# Substitutions in a minibinder against a TACK group zinc-binding protein

The target is a zinc-binding protein from the TACK group, possibly a single domain of it: MKVKPKIGVVSCSGECCSLGTVSRVATRMVLEDLAFGETVTICLPLFLAGDSGERMFAEKFPTVAVDGCHKLCAKKAIEKYSGETAASVDVEELLDSWGEKPPASRRELNINDQAQSYRVAREIAREIEAVKEALDG

The starting design is a three-helix minibinder of 88 residues: GRRRERLSPAERRNLDLVEFFLYLVFSRARRLLRAIAESGEASASDLKELREILELLERFDFTDDPFEQRSYRRLKARIREVLERERR

The site is mostly helical. One stretch of the target, from Met29 to Glu38, mixes acidic side chains with the hydrophobic Leu34 and Phe36. Another, from Ile111 to Lys132, presents Ile111, Ala115, Tyr118 and Ala125 alongside the charged Arg119, Arg122, Arg126 and Glu129. The binder faced them with helix 1, helix 3 and the loop before helix 3.

All structures and binding effects here were computed, and confirming them would take experiments. Each trial was built on and compared with the current lead, the best design up to that point.

## Trial 1: Glu19 to Gln and Phe67 to Val

In the starting binder, Glu19 on helix 1 formed a salt bridge with target Arg122, and Phe67 on helix 3 rested against target Leu34 and Ala125. The pair of substitutions scored above the start and became the current lead.

Gln19 hydrogen-bonded to Arg122 and lay against target Tyr118, while Val67 met target Ala125, Arg126 and Glu129. Binder Arg70 gained a salt bridge to target Glu38, and binder Ser71 a hydrogen bond to the Leu34 backbone. The smaller valine may have let helix 3 settle differently, though neither substitution was tested alone.

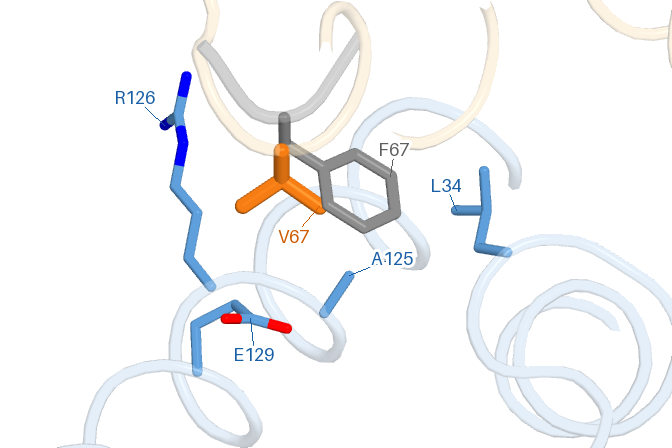
Phe67 to Val beside target Leu34, Ala125, Arg126 and Glu129, with the old side chain gray, the new one orange and target residues blue. In every panel, a dashed line is a polar contact in that particular model; only those that persist from model to model count as bonds in the text.

## Trial 2: Ser27 to Gln

Binder Ser27, on helix 1, hydrogen-bonded to target Asp33. Glutamine ranked level with the current lead and was not kept. It made the same bond, so its extra length apparently added nothing.

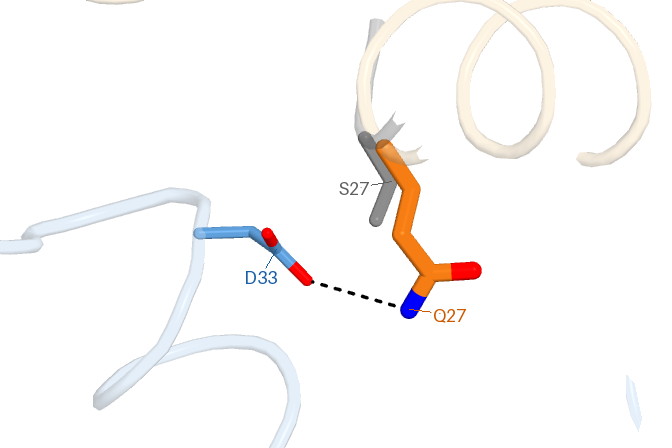
Ser27 to Gln beside target Asp33.

## Trial 3: Arg34 to Leu

Arg34, further along binder helix 1, only grazed target Glu32 and Phe36. The predicted effect was neutral, and arginine stayed. Leucine made no lasting contact, suggesting that this edge position contributed little.

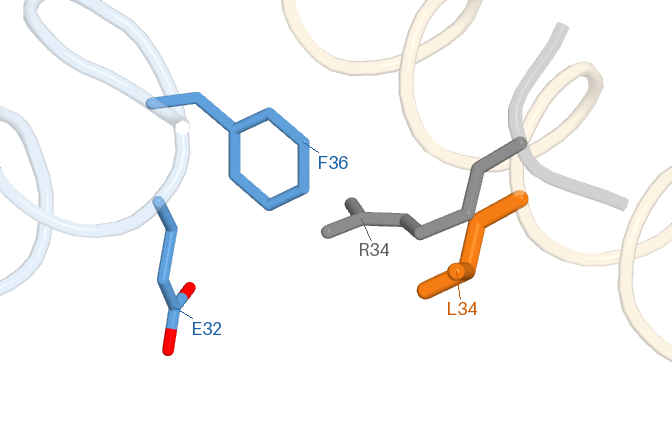
Arg34 to Leu near target Glu32 and Phe36.

## Trial 4: Arg12 to Gly and Arg30 to Asp

On binder helix 1, Arg12 lay against target Arg119, close to the like charge of Arg122 as well. Binder Arg30 touched target Phe36 and formed a salt bridge with Asp33. Together the substitutions were expected to reduce affinity and were dropped.

Gly12 lost touch with the target, and Asp30 put a negative charge beside Asp33. Trading attraction for repulsion is a likely cause, but glycine may also have loosened the helix.

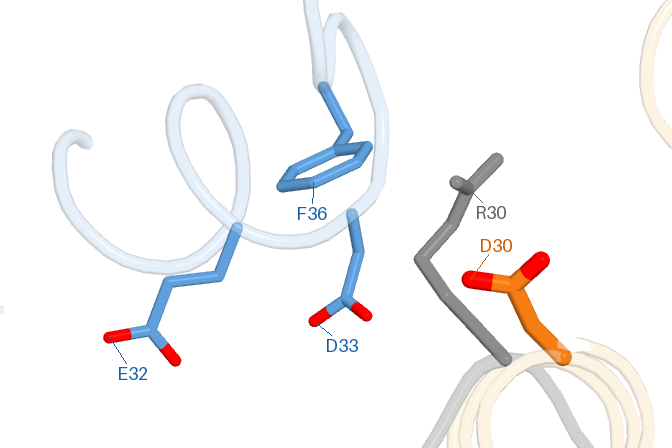
Arg30 to Asp near target Glu32, Asp33 and Phe36.

## Trial 5: Phe26 to Leu and Glu68 to Asp

Phe26 on binder helix 1 touched target Asp33. Glu68 on helix 3 lay against target Tyr118 and Arg122, hydrogen-bonding to the first and forming a salt bridge with the second. This variant came out behind in the prediction and was set aside.

Leu26 fell out of contact, and Asp68 kept only the salt bridge. Binder Arg70 also lost its bridges to target Glu38 and Glu129. Either shortened side chain could have been responsible.

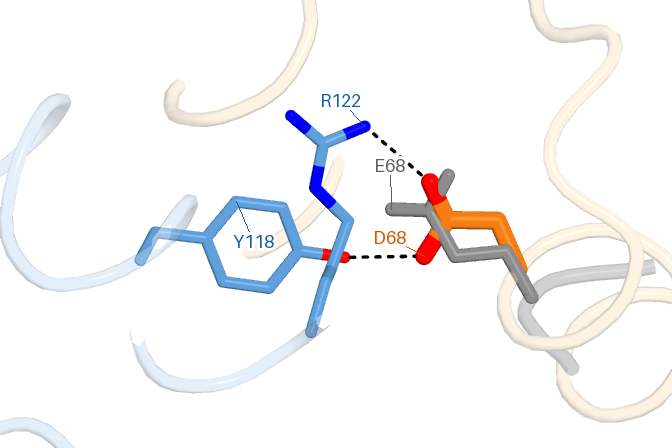
Glu68 to Asp beside target Tyr118 and Arg122.

## Trial 6: Ser39 to Ala, Glu68 to Asp and Ser71 to Tyr

Binder Ser39, on helix 1, lay away from the target. On helix 3, Glu68 held target Tyr118 and Arg122, and Ser71 hydrogen-bonded to the backbone of target Leu34. The predicted effect was positive, and all three substitutions entered the current lead.

Tyr71 lay across target Asp33 and Leu34 and hydrogen-bonded to Asp33. Asp68 this time kept both the Tyr118 hydrogen bond and the Arg122 salt bridge, while Ala39 made no contact. Binder Phe26 and Ser27 let go of Asp33. The ring plausibly covered surface that serine could not, although its share of the gain was not isolated.

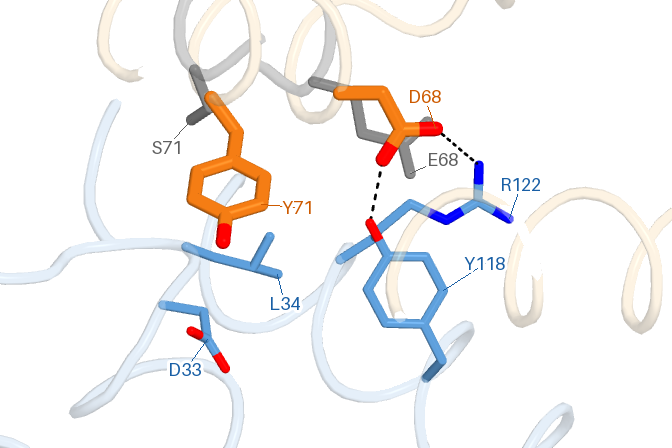
Glu68 to Asp and Ser71 to Tyr with target Asp33, Leu34, Tyr118 and Arg122.

## Trial 7: Phe20 to Leu and Tyr71 to Val

Phe20 on binder helix 1 nestled among target Ile111, Gln114, Ala115 and Tyr118, while binder Tyr71 covered target Asp33 and Leu34. The variant scored far below the current lead and was discarded.

Leu20 no longer reached Tyr118, and Val71 touched only Leu34. Both replacements were hydrophobic, so the loss probably reflected the size and flat shape of the rings, at one position or both.

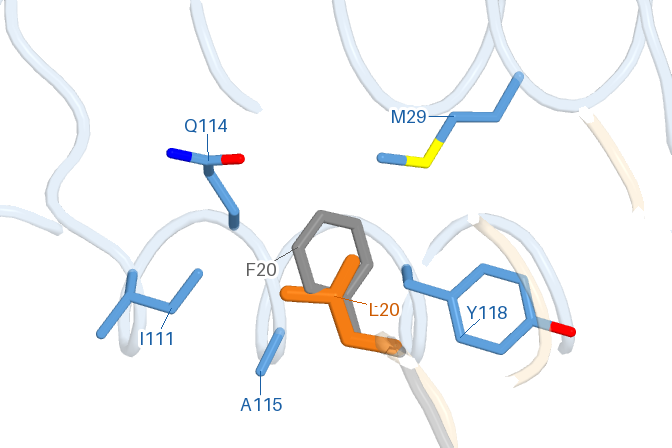
Phe20 to Leu among target Met29, Ile111, Gln114, Ala115 and Tyr118.

## Trial 8: Asp46 to Gln

Asp46 sat on binder helix 2, off the interface. The ranking barely moved, and aspartate was retained. Gln46 was also out of reach, and although binder Tyr71 and Arg74 picked up contact with target Phe36, this brought no evident benefit.

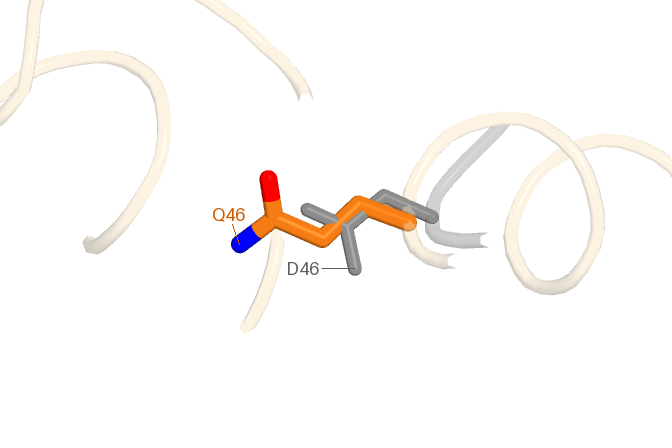
Asp46 to Gln, with no target residue close enough to draw.

## Trial 9: Arg78 to Gly

Arg78 on binder helix 3 merely brushed target Phe36. Glycine was expected to enhance affinity, and this design became the current lead.

Gly78 itself touched nothing on the target. Binder Arg31 gained a salt bridge to target Asp33, and binder Tyr71 and Arg74 settled against Phe36, while Gln19 and Tyr71 lost their hydrogen bonds to the target. Removing a long side chain may have let its neighbours rearrange. The Phe36 contacts had also appeared in trial 8 without a gain, so the explanation remains uncertain.

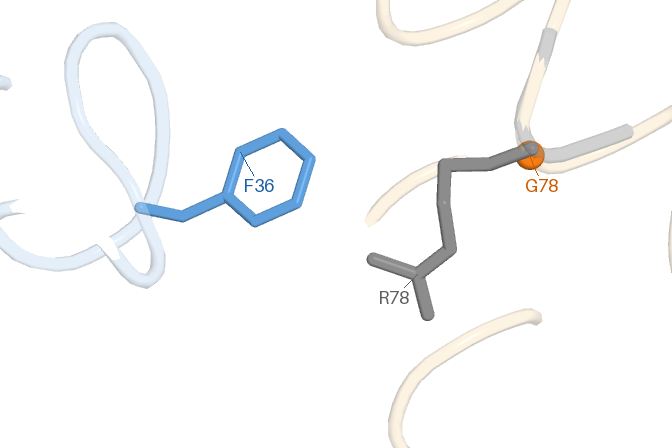
Arg78 to Gly near target Phe36.

## Trial 10: Ala77 to Glu and Arg87 to Ala

Neither of these positions on binder helix 3 engaged the target. The variant scored on a par with the current lead and was not adopted. Both new residues stayed clear of the target, which probably explains why the shift in charge mattered little.

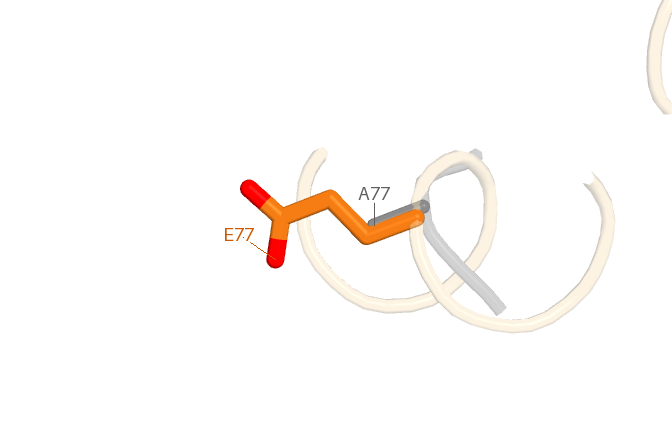
Ala77 to Glu, with no target residue within drawing range.

## Trial 11: Phe26 to Leu

By this stage binder Phe26 had no persistent contact with the target. Leucine alone ranked lower, and phenylalanine stayed.

Leu26 made no contact either. Binder Gln19 regained its hydrogen bond to target Arg122, but binder Arg31 lost its salt bridge to target Asp33. The ring may support the binder's own packing and so position the interface indirectly. This also made Leu26 the likelier cause of the decline in trial 5.

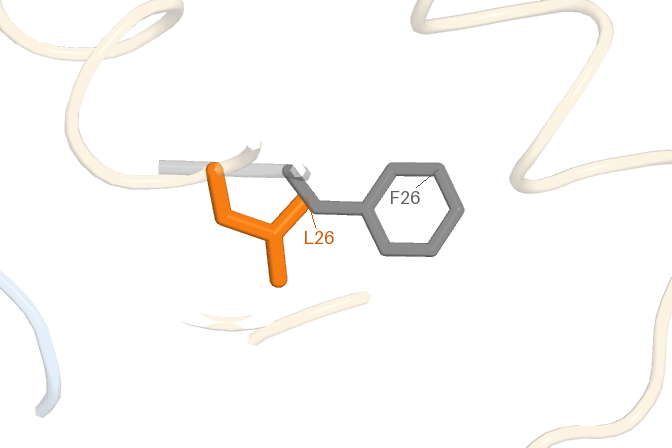
Phe26 to Leu, with no target residue near enough to show.

## Trial 12: Ala37 to Asn and Ser45 to Asp

Binder Ala37 on helix 1 and Ser45 on helix 2 both lay outside the interface. The prediction was essentially unchanged, and neither substitution was kept. The new polar side chains found no partner on the target.

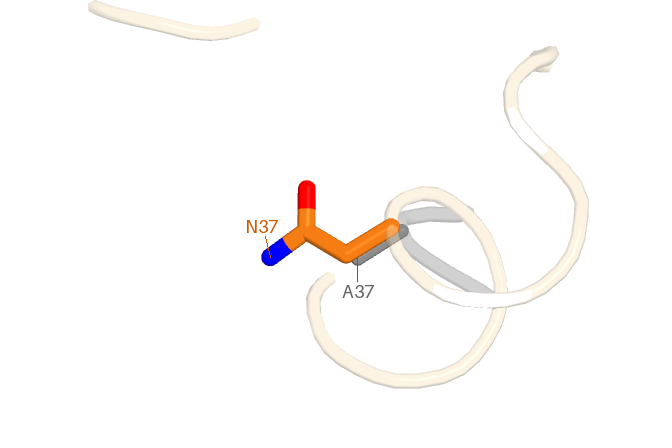
Ala37 to Asn, with no target residue close enough to draw.

## Trial 13: Arg3 to Met, Tyr23 to Phe and Ser43 to Thr

Binder Arg3 and Ser43 were loop residues away from the target. Tyr23 on helix 1 sat among target Met29, Asp33, Leu34 and Tyr118 and hydrogen-bonded to Asp33. The variant came out about even and was not carried forward.

Met3 and Thr43 stayed out of contact, and Phe23 kept the tyrosine's neighbours without the hydrogen bond. The hydroxyl therefore looked dispensable, though binder Tyr71 regained a bond to Asp33 and may have compensated.

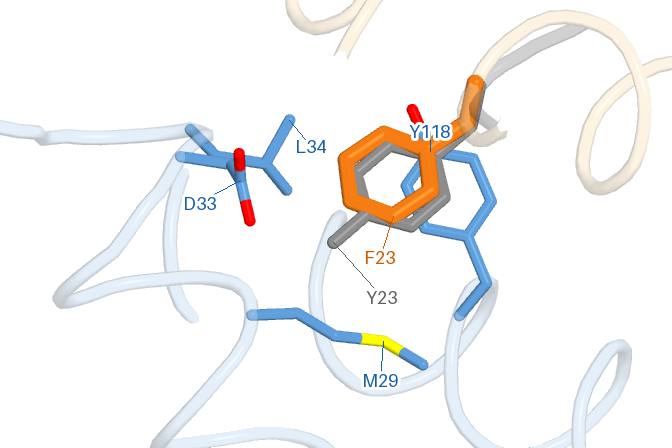
Tyr23 to Phe among target Met29, Asp33, Leu34 and Tyr118.

## Trial 14: Arg13 to Lys and Asn14 to Lys

On binder helix 1, Arg13 leaned against target Asn112, while Asn14 had no target partner. The predicted effect was negligible, so the current lead stood. Lys13, similarly long and positive, preserved the contact, and Lys14 added none.

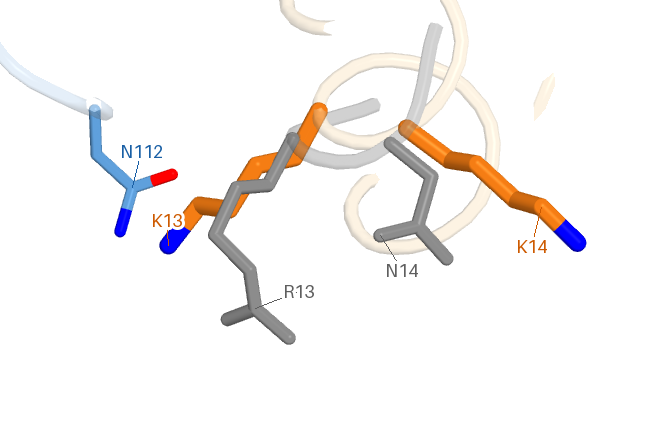
Arg13 to Lys and Asn14 to Lys near target Asn112.

## Trial 15: Lys48 to Arg and Asp61 to Asn

Binder Lys48 on helix 2 and Asp61 in the following loop were clear of the target. The variant ranked alongside the current lead without replacing it. Neither new residue reached the target, and a restored hydrogen bond from binder Gln19 to target Arg122 brought no apparent gain.

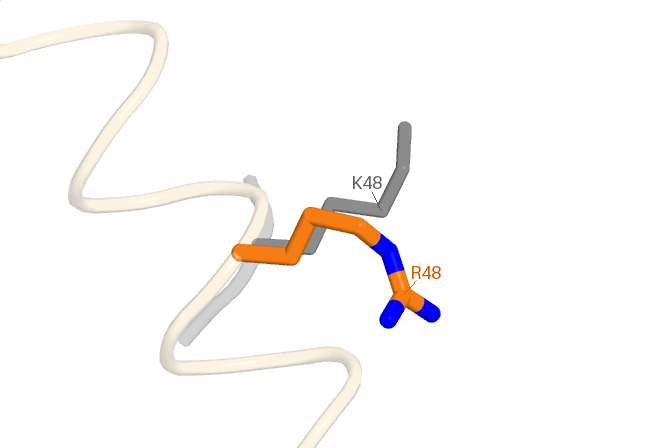
Lys48 to Arg, with no target residue within drawing range.

## Trial 16: Arg13 to Lys, Ala44 to Pro and Thr63 to Ser

Binder Arg13 touched target Asn112, whereas Ala44 on helix 2 and the loop residue Thr63 were outside the interface. No appreciable change in affinity was predicted, and the substitutions were left out.

Pro44 made no contact, and Ser63 just skimmed target Arg122. Lys13 lost Asn112 this time, suggesting that this contact counted for little.

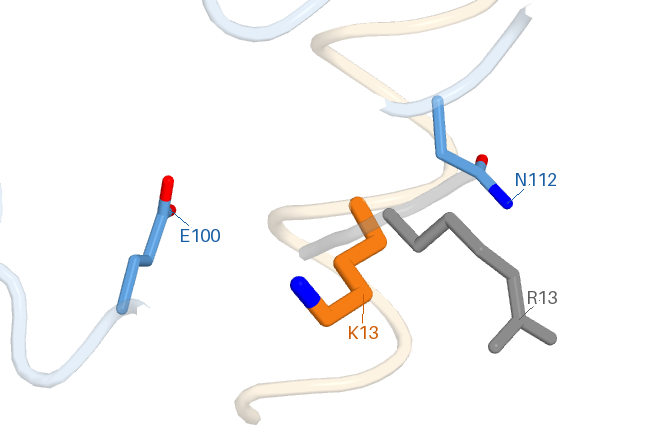
Arg13 to Lys near target Glu100 and Asn112.

## Trial 17: Tyr23 to Asp

Binder Tyr23 spanned both stretches of the site, touching target Met29, Asp33, Leu34 and Tyr118. Aspartate came out far behind in the prediction and was rejected.

The binder could no longer be placed reliably on the target, so no new contacts could be read. Aspartate probably left a largely hydrophobic patch unfilled while bringing a negative charge close to Asp33. Given the tolerance of phenylalanine, the ring appeared to be the important feature.

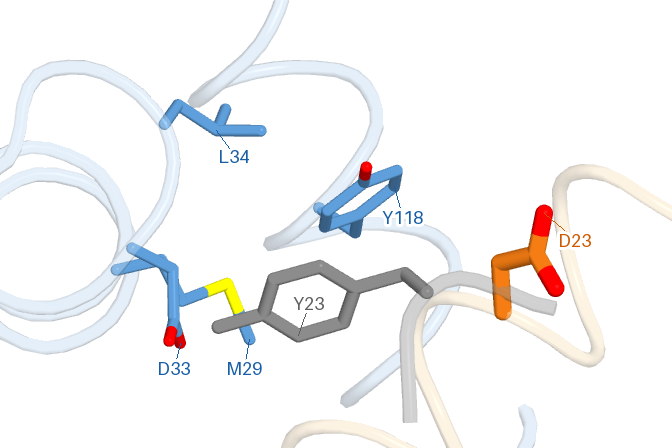
Tyr23 to Asp with target Met29, Asp33, Leu34 and Tyr118.

## Trial 18: Glu38 to Ala

The binder's own Glu38, on helix 1, did not engage the target. Alanine scored about the same and was not retained. It too made no contact, consistent with a position outside the interface.

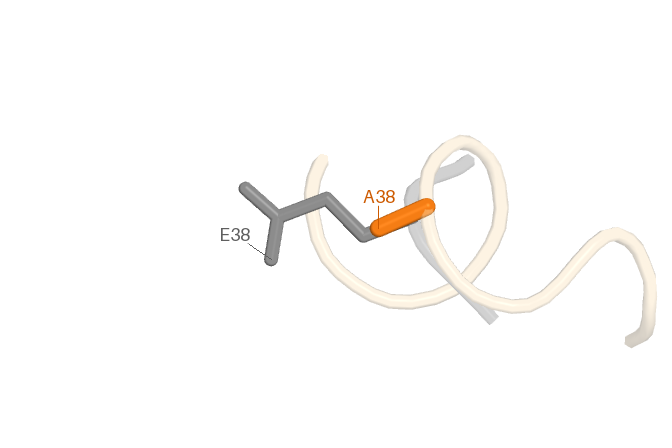
Binder Glu38 to Ala, with no target residue near enough to show.

## The resulting design

The best design overall came from trial 9 and carried Glu19 to Gln, Ser39 to Ala, Phe67 to Val, Glu68 to Asp, Ser71 to Tyr and Arg78 to Gly. It ranked far higher than the start, and its interface was predicted with confidence.

Its sequence was: GRRRERLSPAERRNLDLVQFFLYLVFSRARRLLRAIAEAGEASASDLKELREILELLERFDFTDDPVDQRYYRRLKAGIREVLERERR

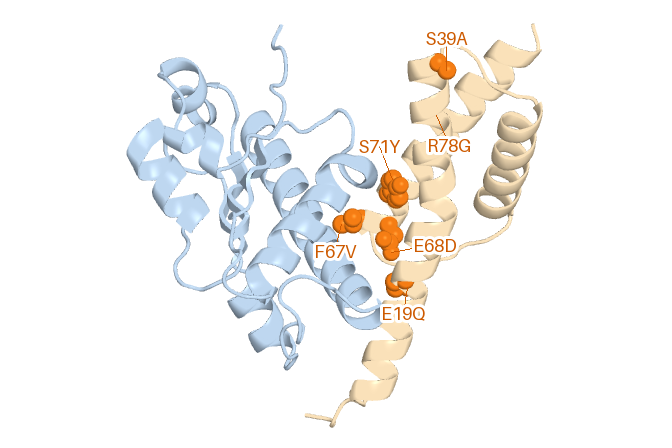
The whole final complex, with the target pale blue, the binder pale orange and side chains that differ from the start as orange spheres.

## What this target wants from a binder

The predictions favored aromatic rings at the centre of the interface. Binder position 23 accepted tyrosine or phenylalanine against target Met29, Asp33, Leu34 and Tyr118. Binder Phe20 filled the patch from target Ile111 to Tyr118, and binder Tyr71 covered target Asp33, Leu34 and Phe36, although the evidence for these two came from combined substitutions. Phenylalanine was also preferred at binder position 26, despite lying out of contact.

Around the rings, the favored design matched the target's charges. Binder Arg30, Arg31, Arg34, Arg70 and Arg74 faced the acidic surface of target Glu32, Asp33, Glu38 and Glu129. Binder Asp65 and Asp68 paired with target Arg122, with Asp65 also reaching Arg126. A compact valine fitted at binder position 67, and glycine outranked arginine at 78.

The predictions argued against acidic residues near target Asp33, clearly at binder position 23 and probably at 30, and against shrinking Phe20 and Tyr71 together. Surface substitutions away from the target generally made little difference to predicted binding.